# Side-chain swaps in a minibinder for a PAS domain protein

The starting design is an 81-residue helical minibinder that lays its second and third helices against a PAS domain-containing protein from the Terrabacteria group. All structures and binding outcomes here come from prediction rather than measurement.

Target sequence: MVSLLAARRVCWQHSMAQLPVELILMRQLASYLATPIFLVGPEGELLFYNEAAEGVLGYRFDEAVELPLAQWIREFPLFNTESGEPLSVDEIPVLRALRERDPVHGSLLYERPSGERVPVLATAIPLVGQGGRVLGAAAIFWPVSGGANA

Starting design: SERARRIAEIAAEVEEEKERIRRKFEGDDSPLAKVVVKFFELMADHLWAQLRELKDDLEEQERIAEQILEDFRRLAKAVAQ

Folding the sequences together gives this model.
């Protein structure tokens, strides 16, 4: 097994040095919360998800590097709660918030690596810096126990 | 009912604390102040969105509300430093 700790440490150091201070602070605040949080950059690339999100997603973040949009949508399959159809990029709450520059609320299904589909309620917001520039977006998501659509 | 009253109490507490934080950082243009205020707004907006989406499922509304309040208090404690 090649050292995952060494690779993780290098990638983490590099990412932190390149992020706007607002995103670094958002990551720090998210780490205090029991609420699952998913943070993306201005091109929709995955930047961070907290320990609570690891429990929902089924993956540890310690192996995560900045993942391009095309890659993380493959790793975290999302589906419409009513139809069961895969969500398009235009329907994913965190990406909608980023594109529309507005808060988004919605329900969706997440498929864990085990194949289990977990109903989730999500709230996403754009992260805005000086001059109104969009720096990224954050999503809060909650597994819903009462509405299982397997 | 008891559950509905508890949910209303949580919503009121969340709104009061959100407003207190907004006032505390009023006029503070630092990145920290902006991020903190935004996070409290996000948590409050999420609570209201969840309550609306869950409609008649008071048990689930209460569960979500309690989790949001707990995190709200954690964030408030962290900011007090």
């Amino acid at each position: 097994m090649v050292s995952l700790l060494a690779a993780r440490r290098v990638c983490w150091q590099h990412s932190m040095a390149q992020l706007p201070v607002e995103l670094i602070l958002m990551r720090q605040l998210a780490s205090y919360l029991a609420t699952p949080i998913f943070l993306v950059g201005p091109e929709g690339e995955l930047l961070f998800y907290n320990e609570a999100a690891e429990g929902v997603l089924g993956y540890r973040f310690d192996e995560a590097v900045e993942l391009p949009l095309a890659q993380w949508i493959r790793e975290f399959p999302l589906f419409n709660t009513e139809s069961g159809e895969p969500l398009s990029v235009d329907e994913i709450p965190v990406l909608r918030a980023l594109r529309e520059r507005d808060p988004v609320h919605g329900s969706l299904l997440y498929e864990r690596p085990s194949g289990e589909r977990v109903p989730v309620l999500a709230t996403a917001i754009p992260l805005v810096g000086q001059g109104g520039r969009v720096l990224g977006a954050a999503a809060i998501f909650w597994p819903v126990s009462g509405g299982a659509n397997a | 009912s008891e559950r509905a009253r508890r949910i209303a109490e949580i919503a009121a507490e969340v709104e009061e604390e959100k407003e207190r934080i907004r006032r505390k950082f009023e006029g503070d243009d630092s990145p920290l102040a902006k991020v903190v205020v935004k996070f409290f707004e996000l948590m409050a907006d999420h609570l209201w969105a969840q309550l609306r989406e869950l409609k008649d499922d008071l048990e689930e509304q209460e569960r979500i509300a309690e989790q949001i309040l707990e995190d709200f208090r954690r964030l408030a404690k962290a900011v007090a430093q």

The binder's helix 2 runs from a target helix carrying Glu22, Met26 and Leu29 across the strands that hold Leu121, Thr123, Ile125 and Ile140. Helix 3 lies over the target's Trp142 and the loop from Leu33 to Thr35. Each round alters the parent sequence, meaning the best design so far, and is compared with it.

## Round 1: lysine in place of Leu75

For the lysine variant, the predicted binding affinity declines. Leu75, on the binder's helix 3, rests against the target's Leu29, and with lysine the model cannot place the binder reliably. A charged tip is probably a poor partner for this hydrophobic spot. Leu75 stays.

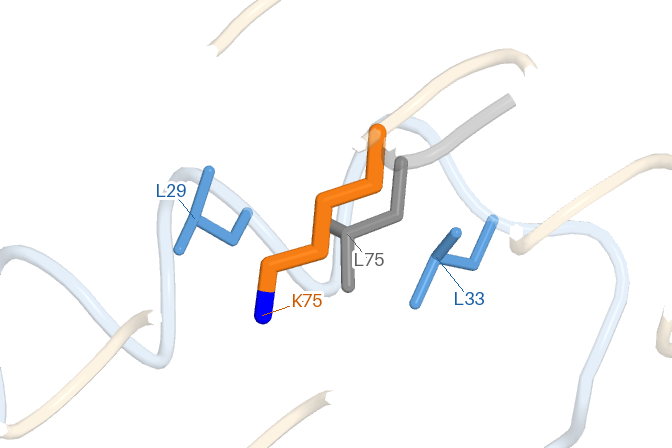
Lysine in place of Leu75 near the target's Leu29 and Leu33, with the old side chain gray, the new one orange and target residues blue. In every panel, a dashed line is a polar contact in that particular model; the description keeps to bonds found in a majority of the models.

## Round 2: leucine in place of Asp71

For leucine at 71, the model expects binding to fall sharply. Asp71, on helix 3, touches the target's Leu33 and Ala34 and hydrogen-bonds to Thr35 and to the backbone of Ala34 and Thr35. The variant has no dependable bound position. Leucine is similar in size but cannot make these bonds, which likely anchor the helix to the loop. Asp71 is retained.

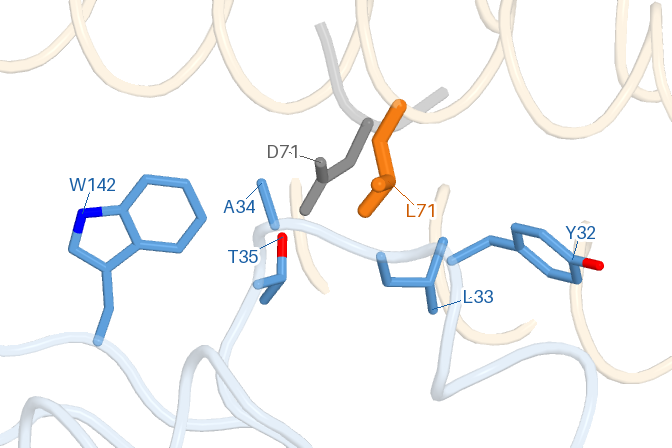
Leucine in place of Asp71, beside the target's Leu33, Ala34 and Thr35.

## Round 3: tyrosine in place of Asp45

With tyrosine introduced, the computed affinity for the target holds steady. Asp45, on helix 2, only grazes the target's His105, whereas the ring reaches Pro103 and Thr123. Elsewhere, binder Glu60 gains a hydrogen bond to target Trp142, while binder His46 and Ile68 lose touch with Ala122 and Trp142 respectively. Gains and losses may cancel, and the swap is dropped.

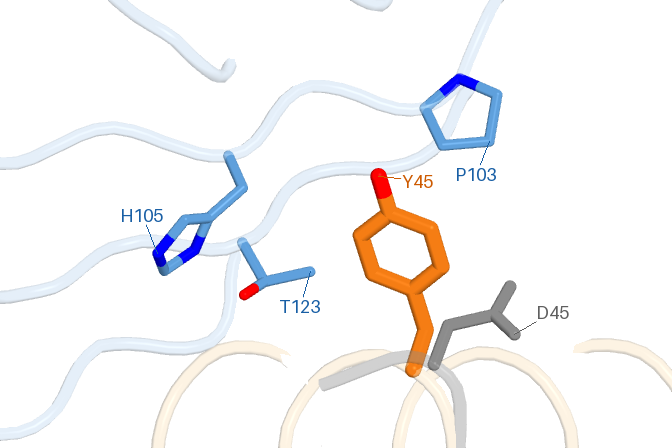
Tyrosine in place of Asp45, with the target's Pro103, His105 and Thr123.

## Round 4: lysine in place of Arg63

For the Lys63 variant, predicted affinity is about the same. Arg63, on helix 3, brushes the target from Pro143 to Ser145. Lysine keeps the charge but makes no lasting contact, and binder Val35 picks up target Leu29. The arginine seems to contribute little, and the parent sequence is unchanged.

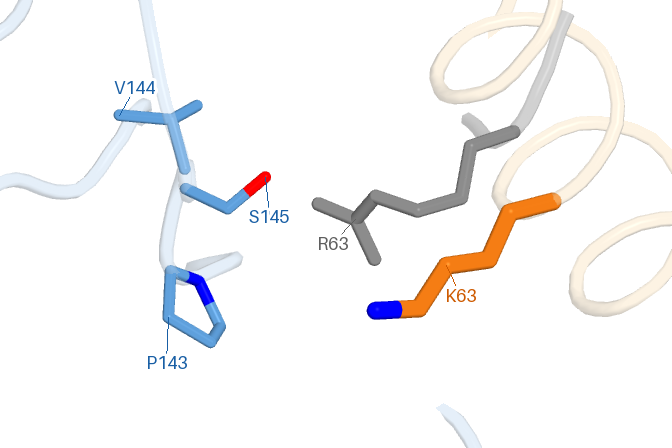
Lysine in place of Arg63, near the target's Pro143, Val144 and Ser145.

## Round 5: alanine in place of Glu60

For alanine at 60, the model expects binding to hold. The swap removes a hydrogen bond from helix 3 to the target's Ser145, while binder Gln50 gains contact with target Trp142. A bond to an outlying loop may be worth little, since water can satisfy both partners. Glu60 remains.

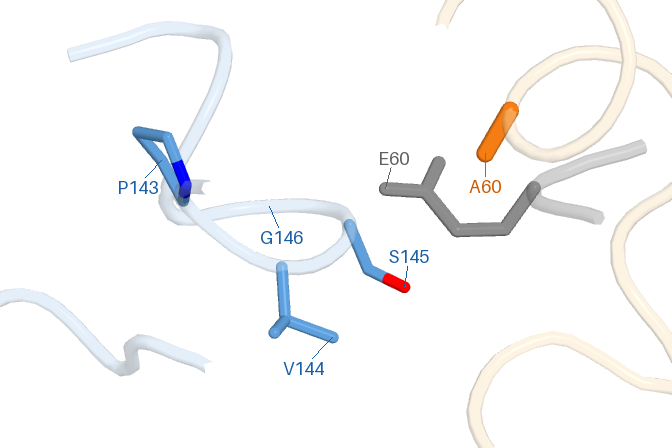
Alanine in place of Glu60, beside the target's Val144 and Ser145.

## Round 6: methionine in place of Gln67

With methionine introduced, modelled affinity stays level. Gln67, on helix 3, leans on the target's Trp142. The less polar methionine does too and also reaches Ala34, but binder Ile68 slips off Trp142. The exchange looks even and is not carried forward.

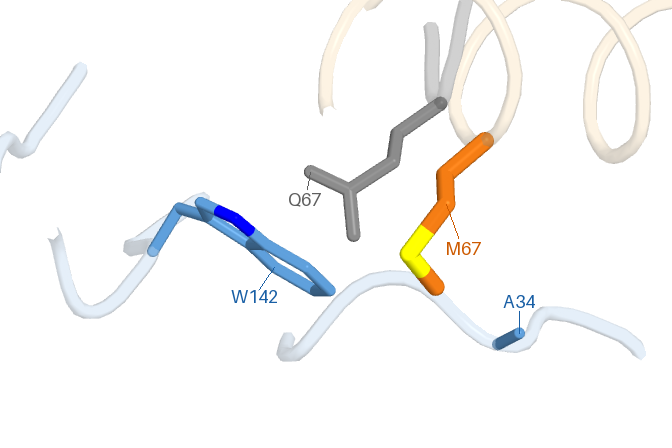
Methionine in place of Gln67, with the target's Ala34 and Trp142.

## Round 7: tyrosine in place of Leu75

For the Tyr75 variant, predicted affinity declines. Where the binder's leucine meets the target's Leu29, tyrosine leaves the model unsure how the two proteins fit together. Like lysine, it is longer than leucine and has a polar end, so this site may prefer a compact, nonpolar side chain. Leucine is kept.

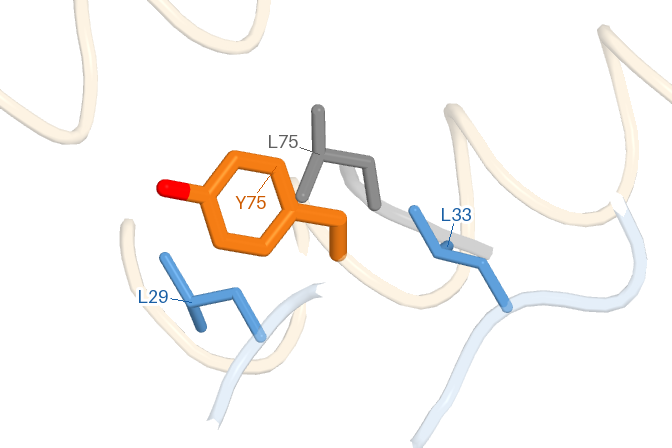
Tyrosine in place of Leu75, near the target's Leu29 and Leu33.

## Round 8: leucine in place of Glu60

For leucine at 60, the model expects little change in binding. The hydrogen bond to the target's Ser145 gives way to nonpolar contact with Val144, and binder Ile68 loses Trp142. Acidic, small and hydrophobic side chains fare alike here, suggesting a permissive position. The parent sequence stands.

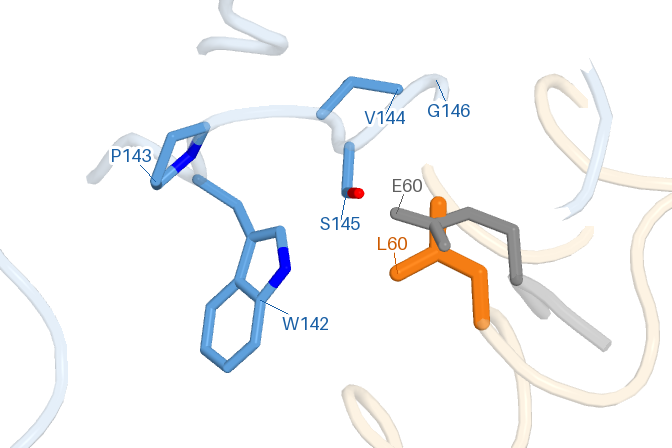
Leucine in place of Glu60, beside the target's Val144 and Ser145.

## Round 9: glycine in place of Arg63

With glycine introduced, computed affinity holds steady. Arginine's faint contact with the target's Pro143 to Ser145 becomes an equally faint one with Trp142, which binder Ile68 no longer touches. Even losing the whole side chain is tolerated, so position 63 appears peripheral. Glycine is not adopted.

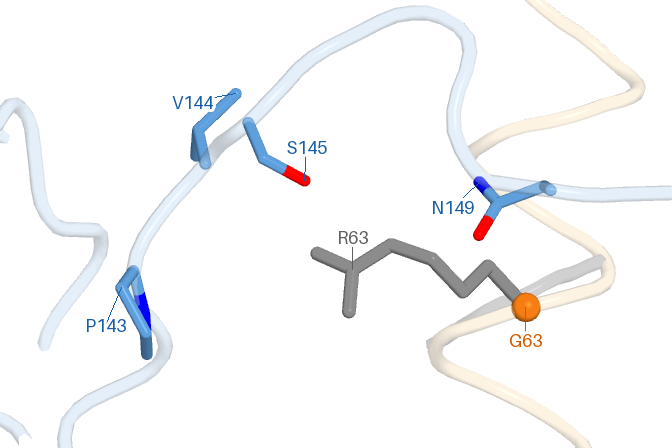
Glycine in place of Arg63, near the target's Pro143, Val144 and Ser145.

## Round 10: tryptophan in place of Val36

For the tryptophan variant, predicted affinity is essentially unchanged. Val36, on helix 2, scarcely reaches the target's Leu29, while the large indole ring lies against it. Binder Met43 gains target Ile140, but binder Lys38 loses Ile125. The bulk seems to redistribute contact without improving the fit, and Val36 stays.

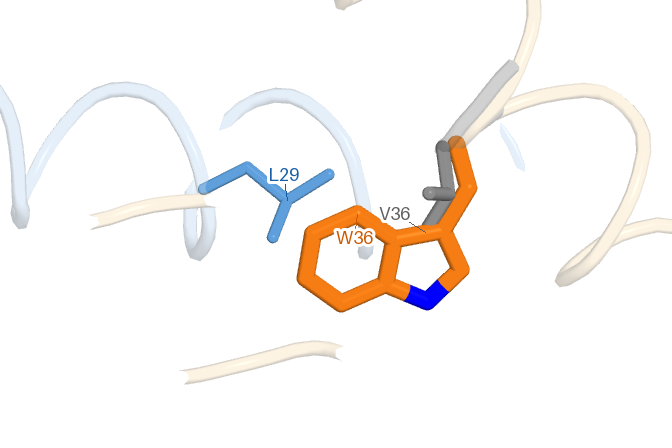
Tryptophan in place of Val36, next to the target's Leu29.

## Round 11: phenylalanine in place of Ala49

For phenylalanine at 49, the model expects binding to rise substantially. Ala49, on helix 2, touches only the target's His105. The ring spreads over His105, Gly106, Leu121 and Ala122, while binder His46 gains target Leu121 and binder Leu54 gains Val144. Glycine and alanine leave room on a sheet's surface, and the flat, hydrophobic ring probably fills it. This variant becomes the parent sequence.

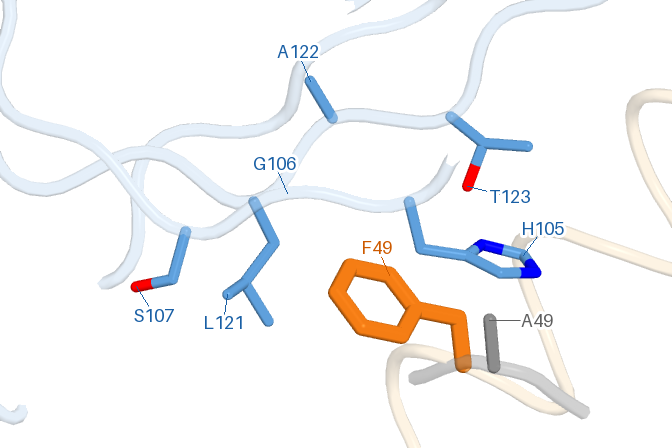
Phenylalanine in place of Ala49, with the target's His105, Gly106, Leu121 and Ala122.

## Round 12: glutamate in place of Gln67

With glutamate introduced, modelled affinity stays about the same. It has nearly the shape of glutamine and meets the target's Trp142 as before. That contact seems indifferent to the added charge, and the swap is set aside.

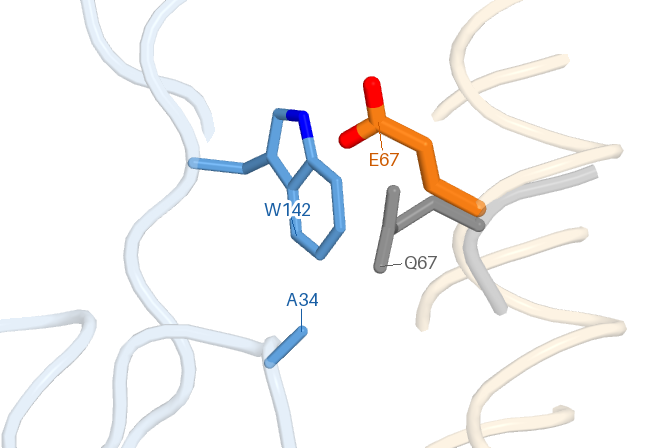
Glutamate in place of Gln67, near the target's Ala34 and Trp142.

## Round 13: lysine in place of Glu53

For the Lys53 variant, predicted affinity holds steady. Both side chains extend from helix 2 to touch the target's Leu121. Since reversing the charge matters so little, the contact likely uses the hydrocarbon stem they share. Glu53 remains.

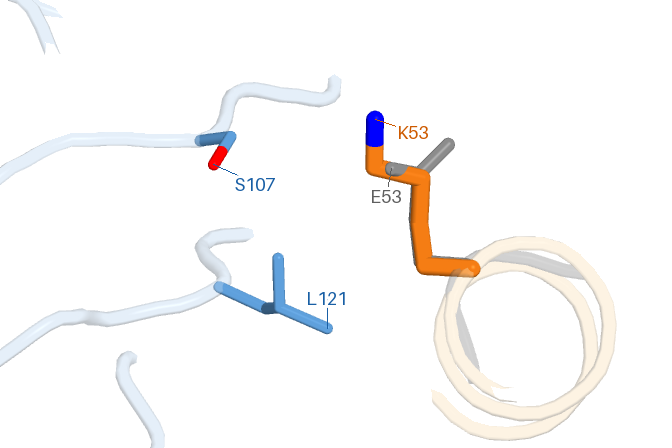
Lysine in place of Glu53, with the target's Ser107 and Leu121.

## Round 14: asparagine in place of Pro31

For asparagine at 31, the model expects binding to hold. Pro31, at the start of helix 2, meets the target's Val21 and Glu22, and asparagine keeps only Glu22. The Val21 contact appears dispensable, but the swap brings no advantage and is dropped.

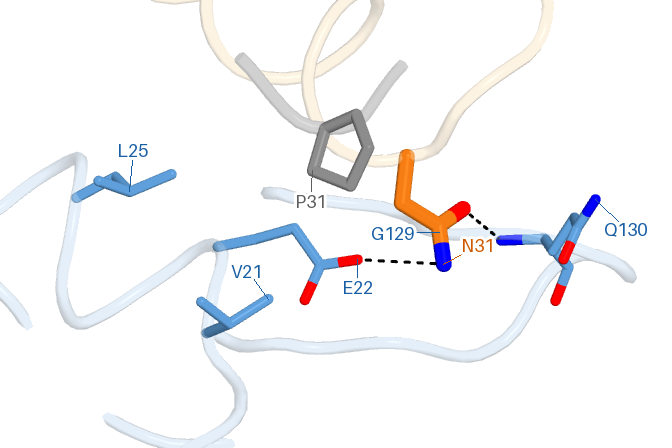
Asparagine in place of Pro31, beside the target's Val21 and Glu22.

## Round 15: threonine in place of Gln67

With threonine introduced, computed affinity for the target rises by a large margin. Threonine keeps glutamine's contact with the target's Trp142 and adds Ala34, and binder Asp45 gains a hydrogen bond to target His105.

Methionine also reached Ala34, on an earlier parent sequence, without benefit, so that contact alone does not explain the result. A short, branched side chain may seat the helix better than the longer glutamine, glutamate or methionine. Thr67 joins Phe49 in the parent sequence.

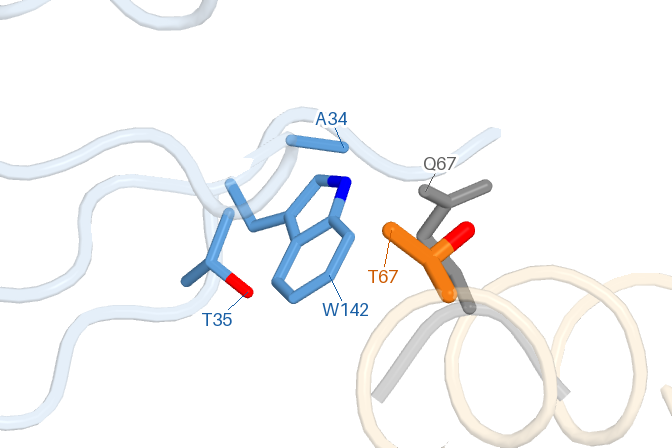
Threonine in place of Gln67, with the target's Ala34, Thr35 and Trp142.

## Round 16: arginine in place of Lys34, leucine in place of Phe39, phenylalanine in place of His46

For this triple variant on helix 2, predicted affinity improves. Arg34 preserves lysine's salt bridge to the target's Glu22. Leu39 still meets target Met26, Leu29 and Leu33, but gives up Ala30 and Ile37. Phe46 covers the same target residues as histidine (Leu121, Ala122, Thr123, Ile140 and Trp142) without the hydrogen bond to Thr123. Binder Glu60 hydrogen-bonds to target Ser145, while binder Asp45 lets go of His105 and Thr123.

A nonpolar ring plausibly suits the largely hydrophobic surroundings of position 46, but no swap is tested alone, so none can take the credit. All three are carried forward.

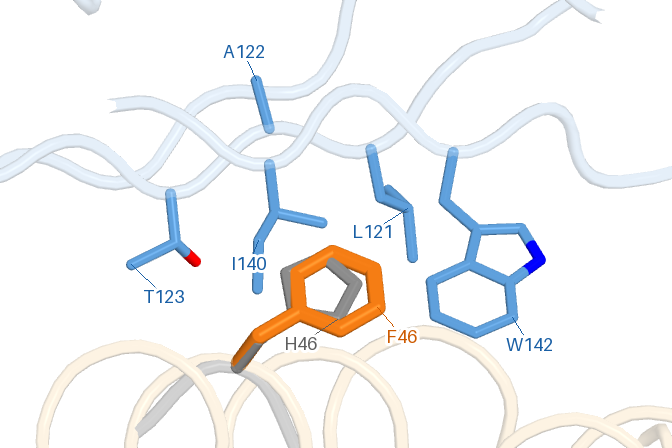
Phenylalanine in place of His46, among the target's Leu121, Thr123, Ile140 and Trp142.

## Round 17: tyrosine in place of Val35, histidine in place of Arg74, tyrosine in place of Leu75

For these swaps together, the model expects binding to fall. On helix 2, Tyr35 keeps the target's Glu22 and Met26 but trades Leu25 for Leu127. On helix 3, His74 loses arginine's contact with target Tyr32. Tyr75 keeps target Leu29, adds Leu33 and hydrogen-bonds to the backbone of Leu29 and Ala30.

The new bonds do not yield a better design. Tyr75 is a suspect, given round 7, but the three effects cannot be separated. None is kept.

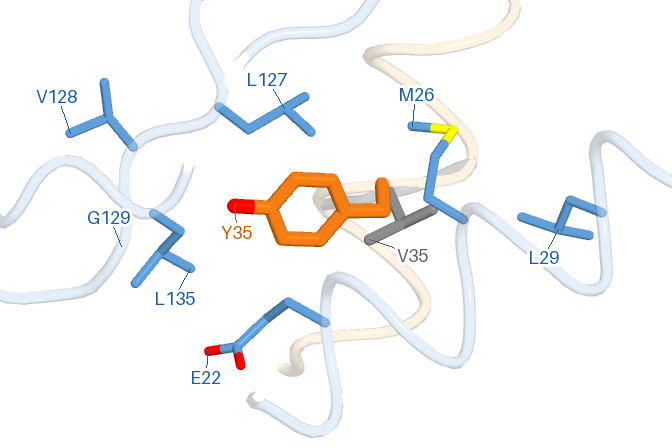
Tyrosine in place of Val35, with the target's Glu22, Met26 and Leu127.

## Round 18: aspartate in place of Leu42

With aspartate introduced, modelled affinity drops steeply. Leu42, in the middle of helix 2, nestles among the target's Thr123, Ile125, Ala138 and Ile140, and aspartate retains only Ile125. Binder Lys38, Leu39 and Phe46 lose target Ile125, Leu33 and Leu121 respectively. New contacts from binder Phe46 to Phe141 and from binder Gln50 to Leu121, including a backbone hydrogen bond, do not compensate. Burying a charge in this hydrophobic patch is the likely cost. Leu42 stays.

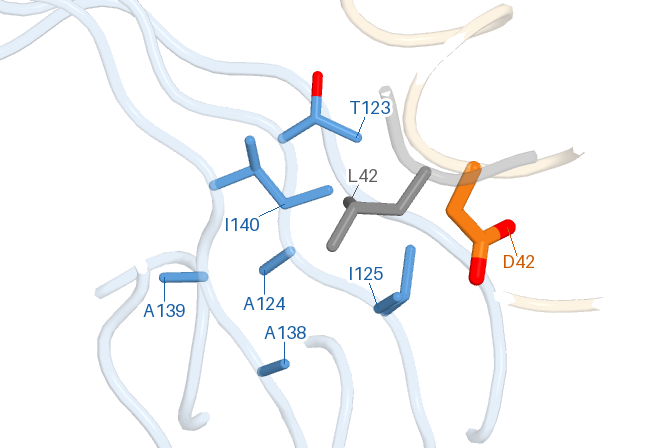
Aspartate in place of Leu42, facing the target's Thr123, Ile125, Ala138 and Ile140.

## The resulting design

The best design comes from round 16 and differs from the start by Arg34, Leu39, Phe46, Phe49 and Thr67. It is predicted to bind far better than the starting design, and its interface is modelled with confidence.

Final sequence: SERARRIAEIAAEVEEEKERIRRKFEGDDSPLARVVVKLFELMADFLWFQLRELKDDLEEQERIAETILEDFRRLAKAVAQ

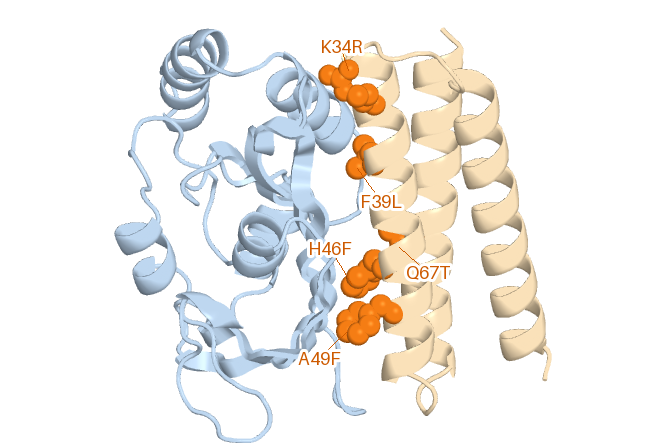
The final complex, with the target pale blue, the binder pale orange and side chains that differ from the start as orange spheres.

## What this target wants from a binder

The predictions favor a hydrophobic face on the binder's helix 2: leucine at 42 against the target's Ile125 and Ile140, and an aromatic ring at 49 over His105, Gly106 and Leu121. Binder Leu39, Phe46 and the salt-bridging Arg34 are supported only as a set.

On helix 3, they favor aspartate at 71 to hydrogen-bond with the target's Ala34 and Thr35, a compact threonine at 67 beside Trp142, and leucine at 75 against Leu29. Binder positions 31, 36, 45, 53, 60 and 63 tolerate the swaps tried without gaining from them.

The changes to avoid, by these predictions, are an acidic residue at 42, a nonpolar one at 71, and long, polar-tipped side chains at 75. Added contacts alone are a poor guide, and the side chain's shape and chemistry appear to matter more.